The starting design is a nanobody that sits against a loop and the nearby helices of its target, a Ner winged helix-turn-helix DNA-binding domain-containing protein from Rhizobiaceae. Every structure here is a prediction, and every statement about binding is drawn from those models, not from measurement.

Target sequence: MHRDPITGKPSRAERKRLEEIGRIKSKLIVAKLTLAKIDENYNLPSGTAGNAVHEPHLAGERAIAAALKTRPHMLWPSRYFADGRRLSPQPAENYRHSRRSDSMAA

Starting nanobody: EVQLVESGGGLVQPGGSLTLSCAASGSTFSISNMAWYRQAPGKKRELVAGINSVDDTLYADSVKGRFTISRDNAKNSVYLQMNSLRAEDTAVYYCAVLLPRYDDRLHWGQGTLVTVSS

This is the structural model for those sequences.
Amino acid sequence: MHRDPITGKPSRAERKRLEEIGRIKSKLIVAKLTLAKIDENYNLPSGTAGNAVHEPHLAGERAIAAALKTRPHMLWPSRYFADGRRLSPQPAENYRHSRRSDSMAA
Amino acid sequence: EVQLVESGGGLVQPGGSLTLSCAASGSTFSISNMAWYRQAPGKKRELVAGINSVDDTLYADSVKGRFTISRDNAKNSVYLQMNSLRAEDTAVYYCAVLLPRYDDRLHWGQGTLVTVSS
């Protein structure tokens, strides 16, 4: 989770990312779709749609949008412009940061 | 009920400047993504500028360096500063916005006319 270094709260960008995730999961529930079924129906590697919910992944974004009968820019305002063009490169705030071990071998 | 109120259009001489505004009224939700489009008589509606929810911007090549898109989240408004206006910028300008609620539709303003003429 990205935090504002002064307040310790999620940044504006992280709040928007979390709001996107919640909206997409809610839409999938209403449509009675699972991320695993989307991977299967769109011939994607296992976990692809799940990854795309949490951070930029073009193939997963397209599959989720198609399954929900919409376009990716309607689902990810943080990843796209209103005209449908995708941000390139994606800003770092759109990616999850996971902590790795403190002893980085490389 | 969300309404988009576009303003700032008018008649201006070549080389002049205008600021267009688009405000979302009747909603407590911030404007998420916005684009300005324009349509000149006899032409297709074309993208002018866009700004997304993380403040990245894009511009049509014909307006780069002359137009600047910006927004004020506290006022739920977006702006298009148009400088060094040319006759070919004459068009009806439309805002198109995506609000963050579970609304899968773009919302369009009514348009505001910009006329660049001597």

Residues are numbered sequentially along each chain, without an antibody scheme. From the nanobody's first two binding loops, CDR1 and CDR2, Asn33, Asn52 and Ser53 hydrogen bond to the target's backbone at Pro77, Ser78 and Tyr80, while the binder's Asp56 and Leu58 rest against target Phe81. In its third loop, CDR3, Leu98 meets target Met74, and Asp104 forms a salt bridge with target Lys27. Each step makes substitutions in the best design so far, called the reference, and is compared with it.

## Step 1: Asn33 and Pro100

What happens with aspartate in place of Asn33 and tryptophan in place of Pro100? The binder's Asn33 hydrogen bonds to the backbone of target Pro77 and Tyr80, while its Pro100 grazes target Arg23.

The pair is predicted to diminish binding greatly, and the variant cannot be placed reliably. Aspartate lacks asparagine's hydrogen bond donor, which may matter, but either substitution could be responsible.

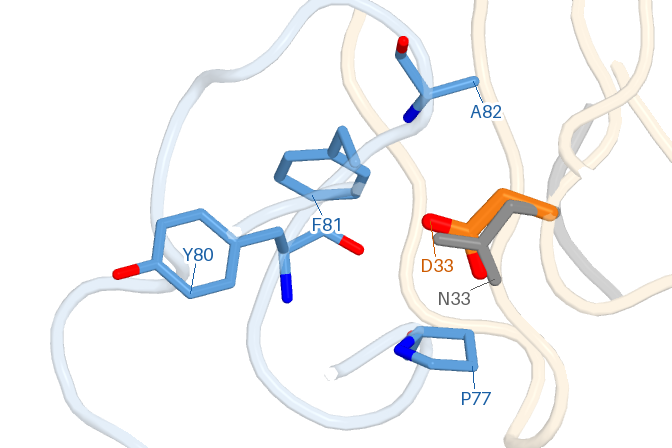
Aspartate (orange) in place of the binder's Asn33 (gray), overlaid on the earlier pose, with target Pro77, Tyr80, Phe81 and Ala82 (blue). These views use one predicted model apiece and draw its polar contacts as dashes; the text goes by what most predictions agree on, which may be fewer bonds.

## Step 2: Pro100

What does serine in place of Pro100 do alone, given that this binder proline only brushes target Arg23?

The variant scores far below the reference and has no dependable pose. So faint a contact does not explain the loss; perhaps proline's rigid ring helps shape CDR3.

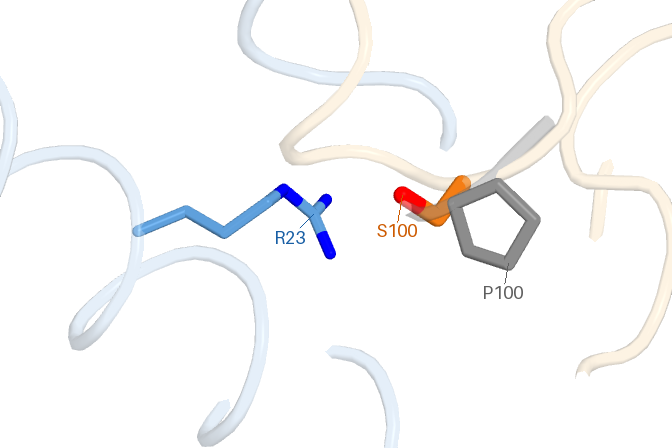
Serine in place of the binder's Pro100, overlaid on the earlier pose beside target Arg23.

## Step 3: Ser32 and Thr57

How does the binder fare with aspartate in place of Ser32 and isoleucine in place of Thr57? The serine lightly touches target Pro77, and the threonine just reaches target Phe81.

The modelled interaction gets stronger, and both substitutions pass into the new reference. Asp32 lies against target Lys16 and Pro77 and forms a salt bridge with the lysine, while Ile57 still hardly meets Phe81. The binder's Arg101 also gains a salt bridge with target Glu19. The new charge pair at Asp32 looks the likelier cause, although neither substitution is tested alone.

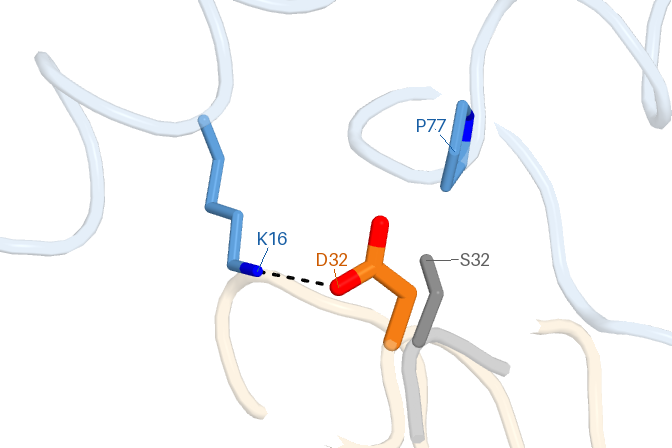
Aspartate in place of the binder's Ser32, with target Lys16 and Pro77.

## Step 4: Pro100

The binder's Pro100 now rests against target Arg23. What comes of tyrosine in place of Pro100?

The result is a poorer predicted binder, so proline stays. Tyr100 contacts target Glu19 and hydrogen bonds to it, and the binder's Asp104 gains a salt bridge with target Arg23. These gains leave the decline unexplained, though losing proline's constraint on the loop would fit both this result and that for serine.

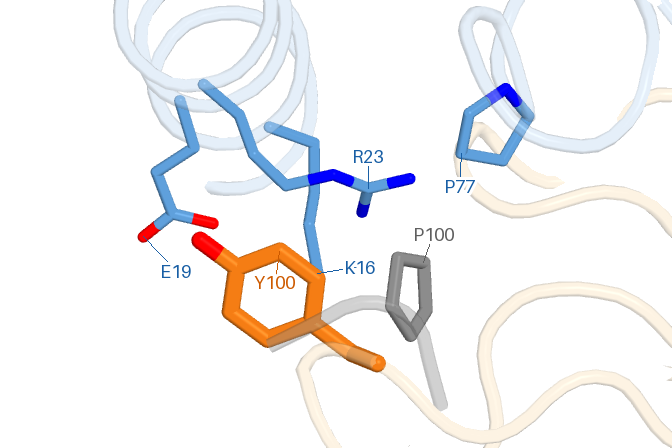
Tyrosine in place of the binder's Pro100, with target Lys16, Glu19, Arg23 and Pro77.

## Step 5: Asn52

What is the effect of glutamine in place of Asn52? This binder asparagine hydrogen bonds to the backbone of target Pro77 and Ser78 and nestles against target Phe81 and Leu87.

The modelled interaction gets much weaker, with no clear placement for the nanobody. Glutamine keeps the amide but adds a carbon, probably carrying it past the position those backbone bonds require.

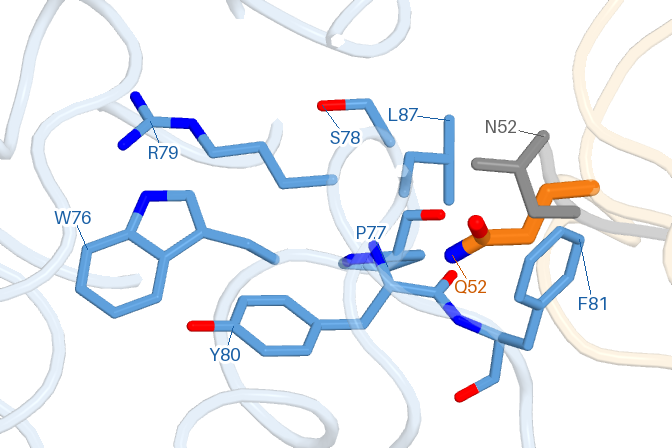
Glutamine in place of the binder's Asn52, overlaid on the earlier pose near target Pro77, Ser78, Phe81 and Leu87.

## Step 6: Asn33

Besides bonding to the target's backbone, the binder's Asn33 leans on target Pro77 and Ala82. What follows from proline in place of Asn33?

This design scores far below the reference, and its pose is uncertain. Proline cannot donate a hydrogen bond and may distort CDR1. A missing donor is something it shares with the aspartate of step 1.

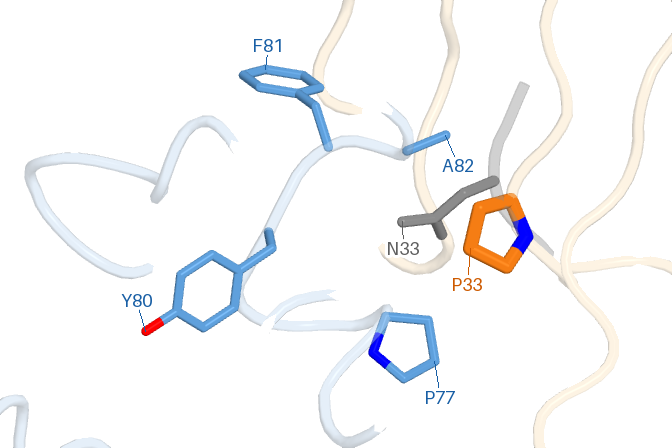
Proline in place of the binder's Asn33, with target Pro77, Tyr80, Phe81 and Ala82.

## Step 7: Asp32 and Leu106

What if the binder has glutamate in place of Asp32 and phenylalanine in place of Leu106? Asp32 pairs with target Lys16, and Leu106 skims target Ala82.

Together they are predicted to diminish binding, and no trustworthy pose emerges. The negative charge is preserved, so the cost may lie in glutamate's extra length, phenylalanine's bulk, or both.

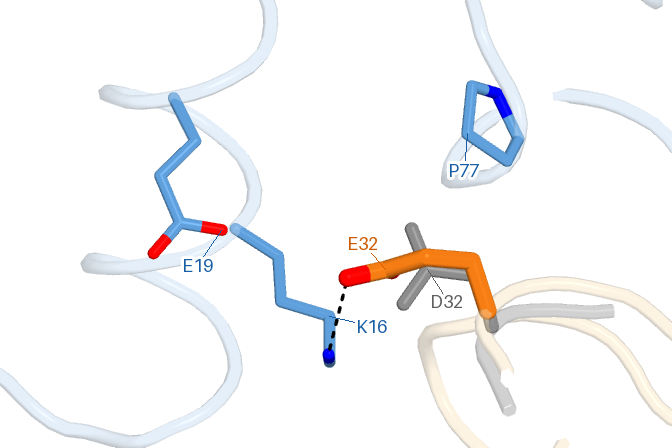
Glutamate in place of the binder's Asp32, with target Lys16, Glu19 and Pro77.

## Step 8: Asp32

How does glycine in place of Asp32 compare? The binder's aspartate touches target Pro77 as well as pairing with target Lys16.

It makes a far poorer predicted binder, with no settled position on the target. Glycine offers no side chain for the salt bridge and loosens the backbone, and both effects may contribute.

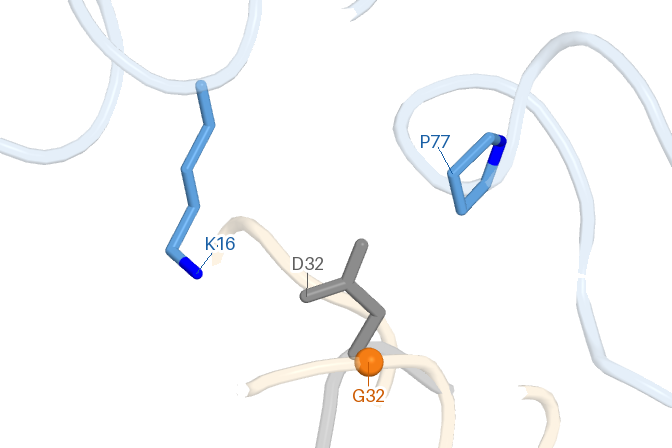
Glycine in place of the binder's Asp32, with target Lys16 and Pro77.

## Step 9: Asp104

The binder's Asp104 forms a salt bridge with target Lys27. What happens with glycine in place of Asp104?

The substitution is predicted to boost binding greatly, and it joins Asp32 and Ile57 in the reference. Gly104 itself only grazes target His73 and Met74, but contacts shift elsewhere. The binder's Asp32 adds a salt bridge with target Arg12, and its Leu98 and Leu106 settle against target Ala82. Meanwhile its Pro100 stops resting on target Arg23, and its Arg101 loses the bridge to target Glu19. A small, flexible residue plausibly lets CDR3 reseat in a way that outweighs the lost charge pairs.

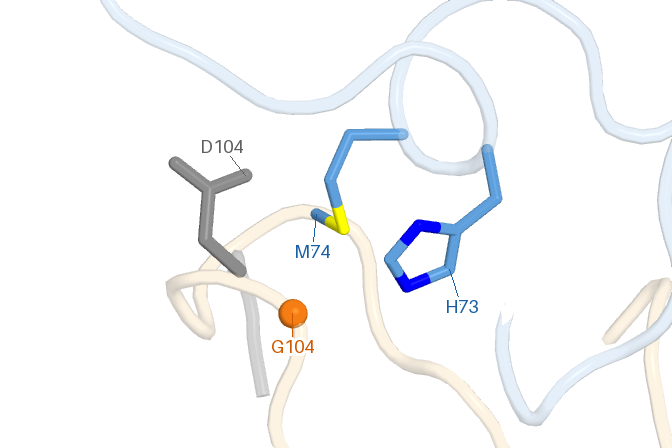
Glycine in place of the binder's Asp104, with the old binder overlaid on the new pose beside target His73 and Met74.

## Step 10: Ser30 and Leu106

What does tryptophan in place of both Ser30 and Leu106 do? In the reference, the binder's Ser30 hydrogen bonds to target Lys16, and its Leu106 lies against target Ala82.

The modelled interaction becomes far weaker, and the variant's contacts cannot be read reliably. Either large ring might crowd the interface, and serine's hydroxyl is gone too, so the blame cannot be assigned.

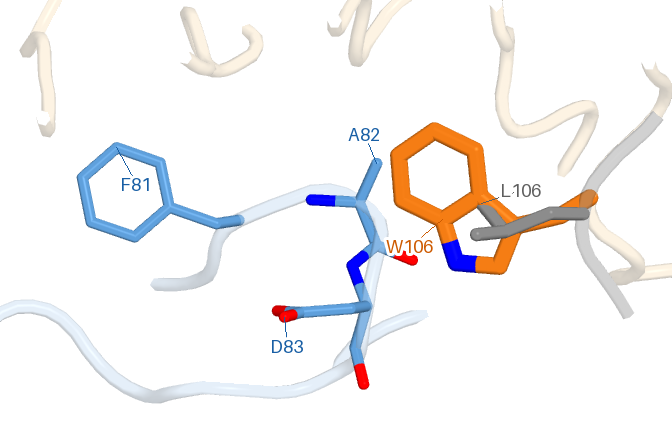
Tryptophan in place of the binder's Leu106, overlaid on the earlier pose near target Phe81, Ala82 and Asp83.

## Step 11: Ser53 and Ile57

How does the binder respond to threonine in place of Ser53 and aspartate in place of Ile57? Ser53 hydrogen bonds to the backbone of target Pro77 and Ser78, and through its own backbone to target Arg12. Ile57 brushes target Phe81.

The variant scores far below the reference and lacks a convincing pose. Threonine keeps a hydroxyl, but its added methyl may not fit; a charge near Phe81 could equally be at fault.

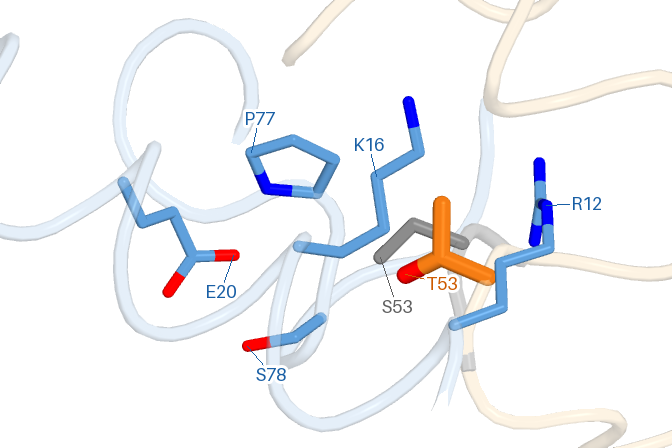
Threonine in place of the binder's Ser53, overlaid on the earlier pose near target Arg12, Pro77 and Ser78.

## Step 12: Ile51 and Asp55

What results from glycine in place of Ile51 and alanine in place of Asp55? These binder residues make only glancing contact, with target Phe81 and Arg12 respectively.

Predicted binding diminishes sharply, leaving the placement in doubt. The direct contacts do not account for this. Ile51 may support CDR2 from within the nanobody, but its effect cannot be separated from that of Asp55.

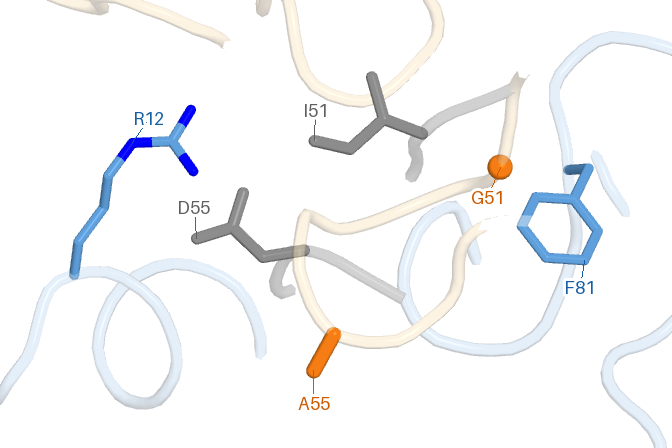
Glycine and alanine in place of the binder's Ile51 and Asp55, overlaid on the earlier pose with target Arg12 and Phe81.

## Step 13: Ser53

The binder's Ser53 sits against target Pro77 while bonding to that loop's backbone. What about tyrosine in place of Ser53?

This is a much poorer predicted binder, with no reliable pose. Tyrosine's hydroxyl lies at the far end of a large ring, probably too distant to make serine's bonds.

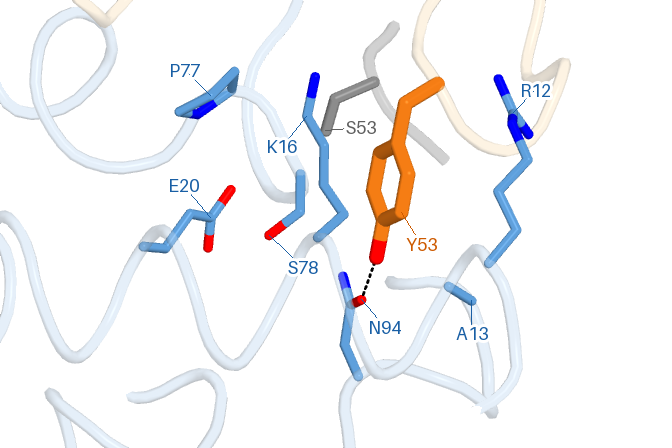
Tyrosine in place of the binder's Ser53, with target residues including Arg12, Lys16, Pro77 and Ser78.

## Step 14: Ser53

How does asparagine in place of Ser53 fare, offering an amide where the binder's hydroxyl bonds to target Pro77 and Ser78?

It scores far below the reference and cannot be positioned with confidence. Polarity alone seems insufficient. Threonine, tyrosine and asparagine are all larger than serine, which suggests that space here is tight.

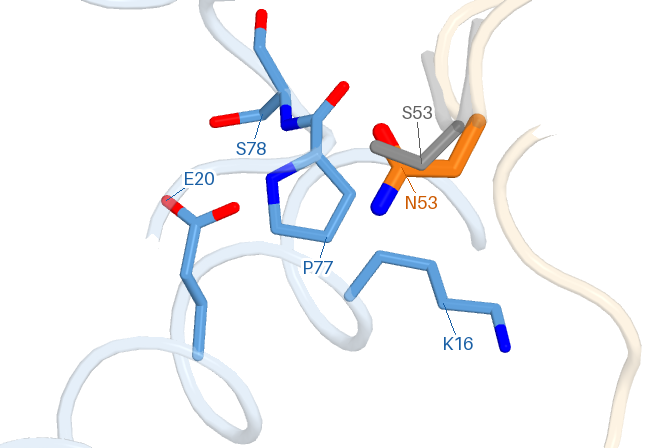
Asparagine in place of the binder's Ser53, with target Lys16, Glu20, Pro77 and Ser78.

## Step 15: Asp32 and Leu58

What changes with leucine in place of Asp32 and asparagine in place of Leu58? The binder's Asp32 now pairs with target Arg12 and Lys16, and its Leu58 rests on target Phe81 and Arg85.

The modelled interaction weakens greatly, and no dependable arrangement is found. Losing the salt bridges and making a nonpolar contact polar are both plausible costs, and this step does not distinguish them.

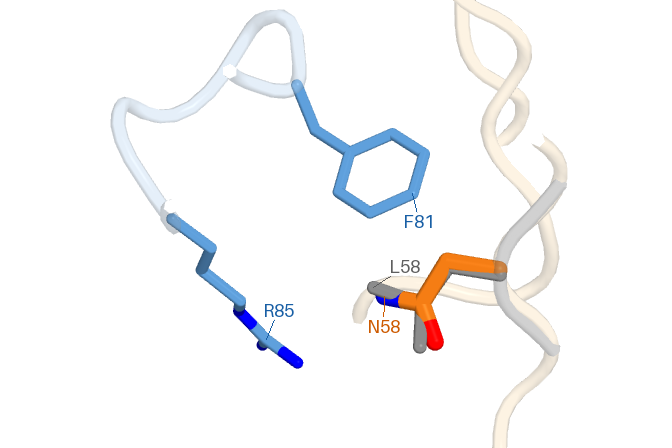
Asparagine in place of the binder's Leu58, overlaid on the earlier pose beside target Phe81 and Arg85.

## Step 16: Asn52

What does methionine in place of Asn52 bring? The binder's asparagine still bonds to the backbone of target Pro77 and Ser78 and lies against target Phe81 and Leu87.

It is predicted to diminish binding greatly, and the pose is unresolved. Methionine might suit the nonpolar neighbours but cannot replace the amide's hydrogen bonds. Taken with glutamine, this suggests that both length and chemistry matter.

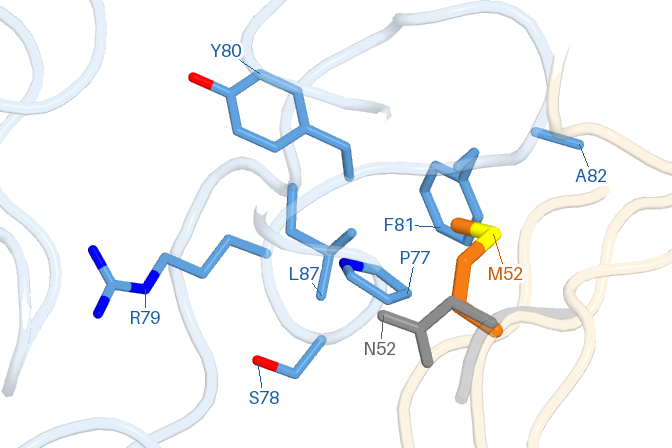
Methionine in place of the binder's Asn52, overlaid on the earlier pose near target Pro77, Ser78, Phe81 and Leu87.

## What this target wants from a binder

The best design is the reference from step 9, with aspartate in place of Ser32, isoleucine in place of Thr57 and glycine in place of Asp104. It is a far better predicted binder than the start, and its interface is modelled with moderate confidence.

Final nanobody: EVQLVESGGGLVQPGGSLTLSCAASGSTFSIDNMAWYRQAPGKKRELVAGINSVDDILYADSVKGRFTISRDNAKNSVYLQMNSLRAEDTAVYYCAVLLPRYDGRLHWGQGTLVTVSS

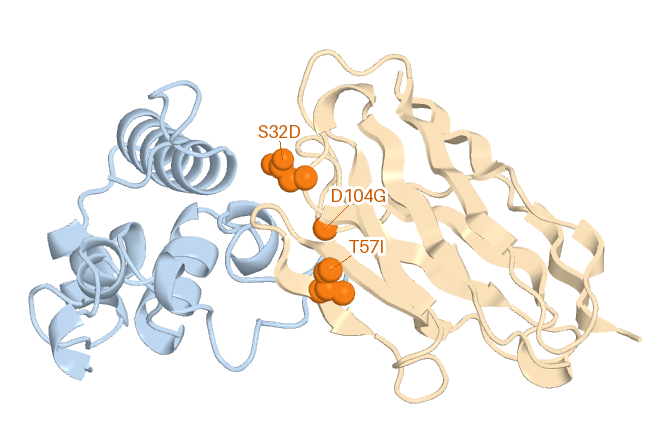
The whole final complex, with the target pale blue, the binder pale orange and the side chains that differ from the start as orange spheres.

The predictions favor short polar side chains that hydrogen bond to the target's backbone at Pro77, Ser78 and Tyr80: asparagine at binder positions 33 and 52, and serine at 53. They also favor aspartate at binder position 32, facing the target's positive Arg12 and Lys16. Around this core, the binder's Leu58 covers target Phe81, and its Leu98 and Leu106 meet target Ala82, though none of these leucines is tested alone. In CDR3, glycine is preferred to aspartate at 104, and proline at 100 outscores the replacements tried before that glycine arrives.

The models argue against enlarging binder residues 52 and 53, removing the donor at 33, or giving up the aspartate at 32. They also counsel care with residues that may shape a loop while hardly touching the target, and they favor the fit of the whole loop over any single added hydrogen bond or salt bridge in CDR3.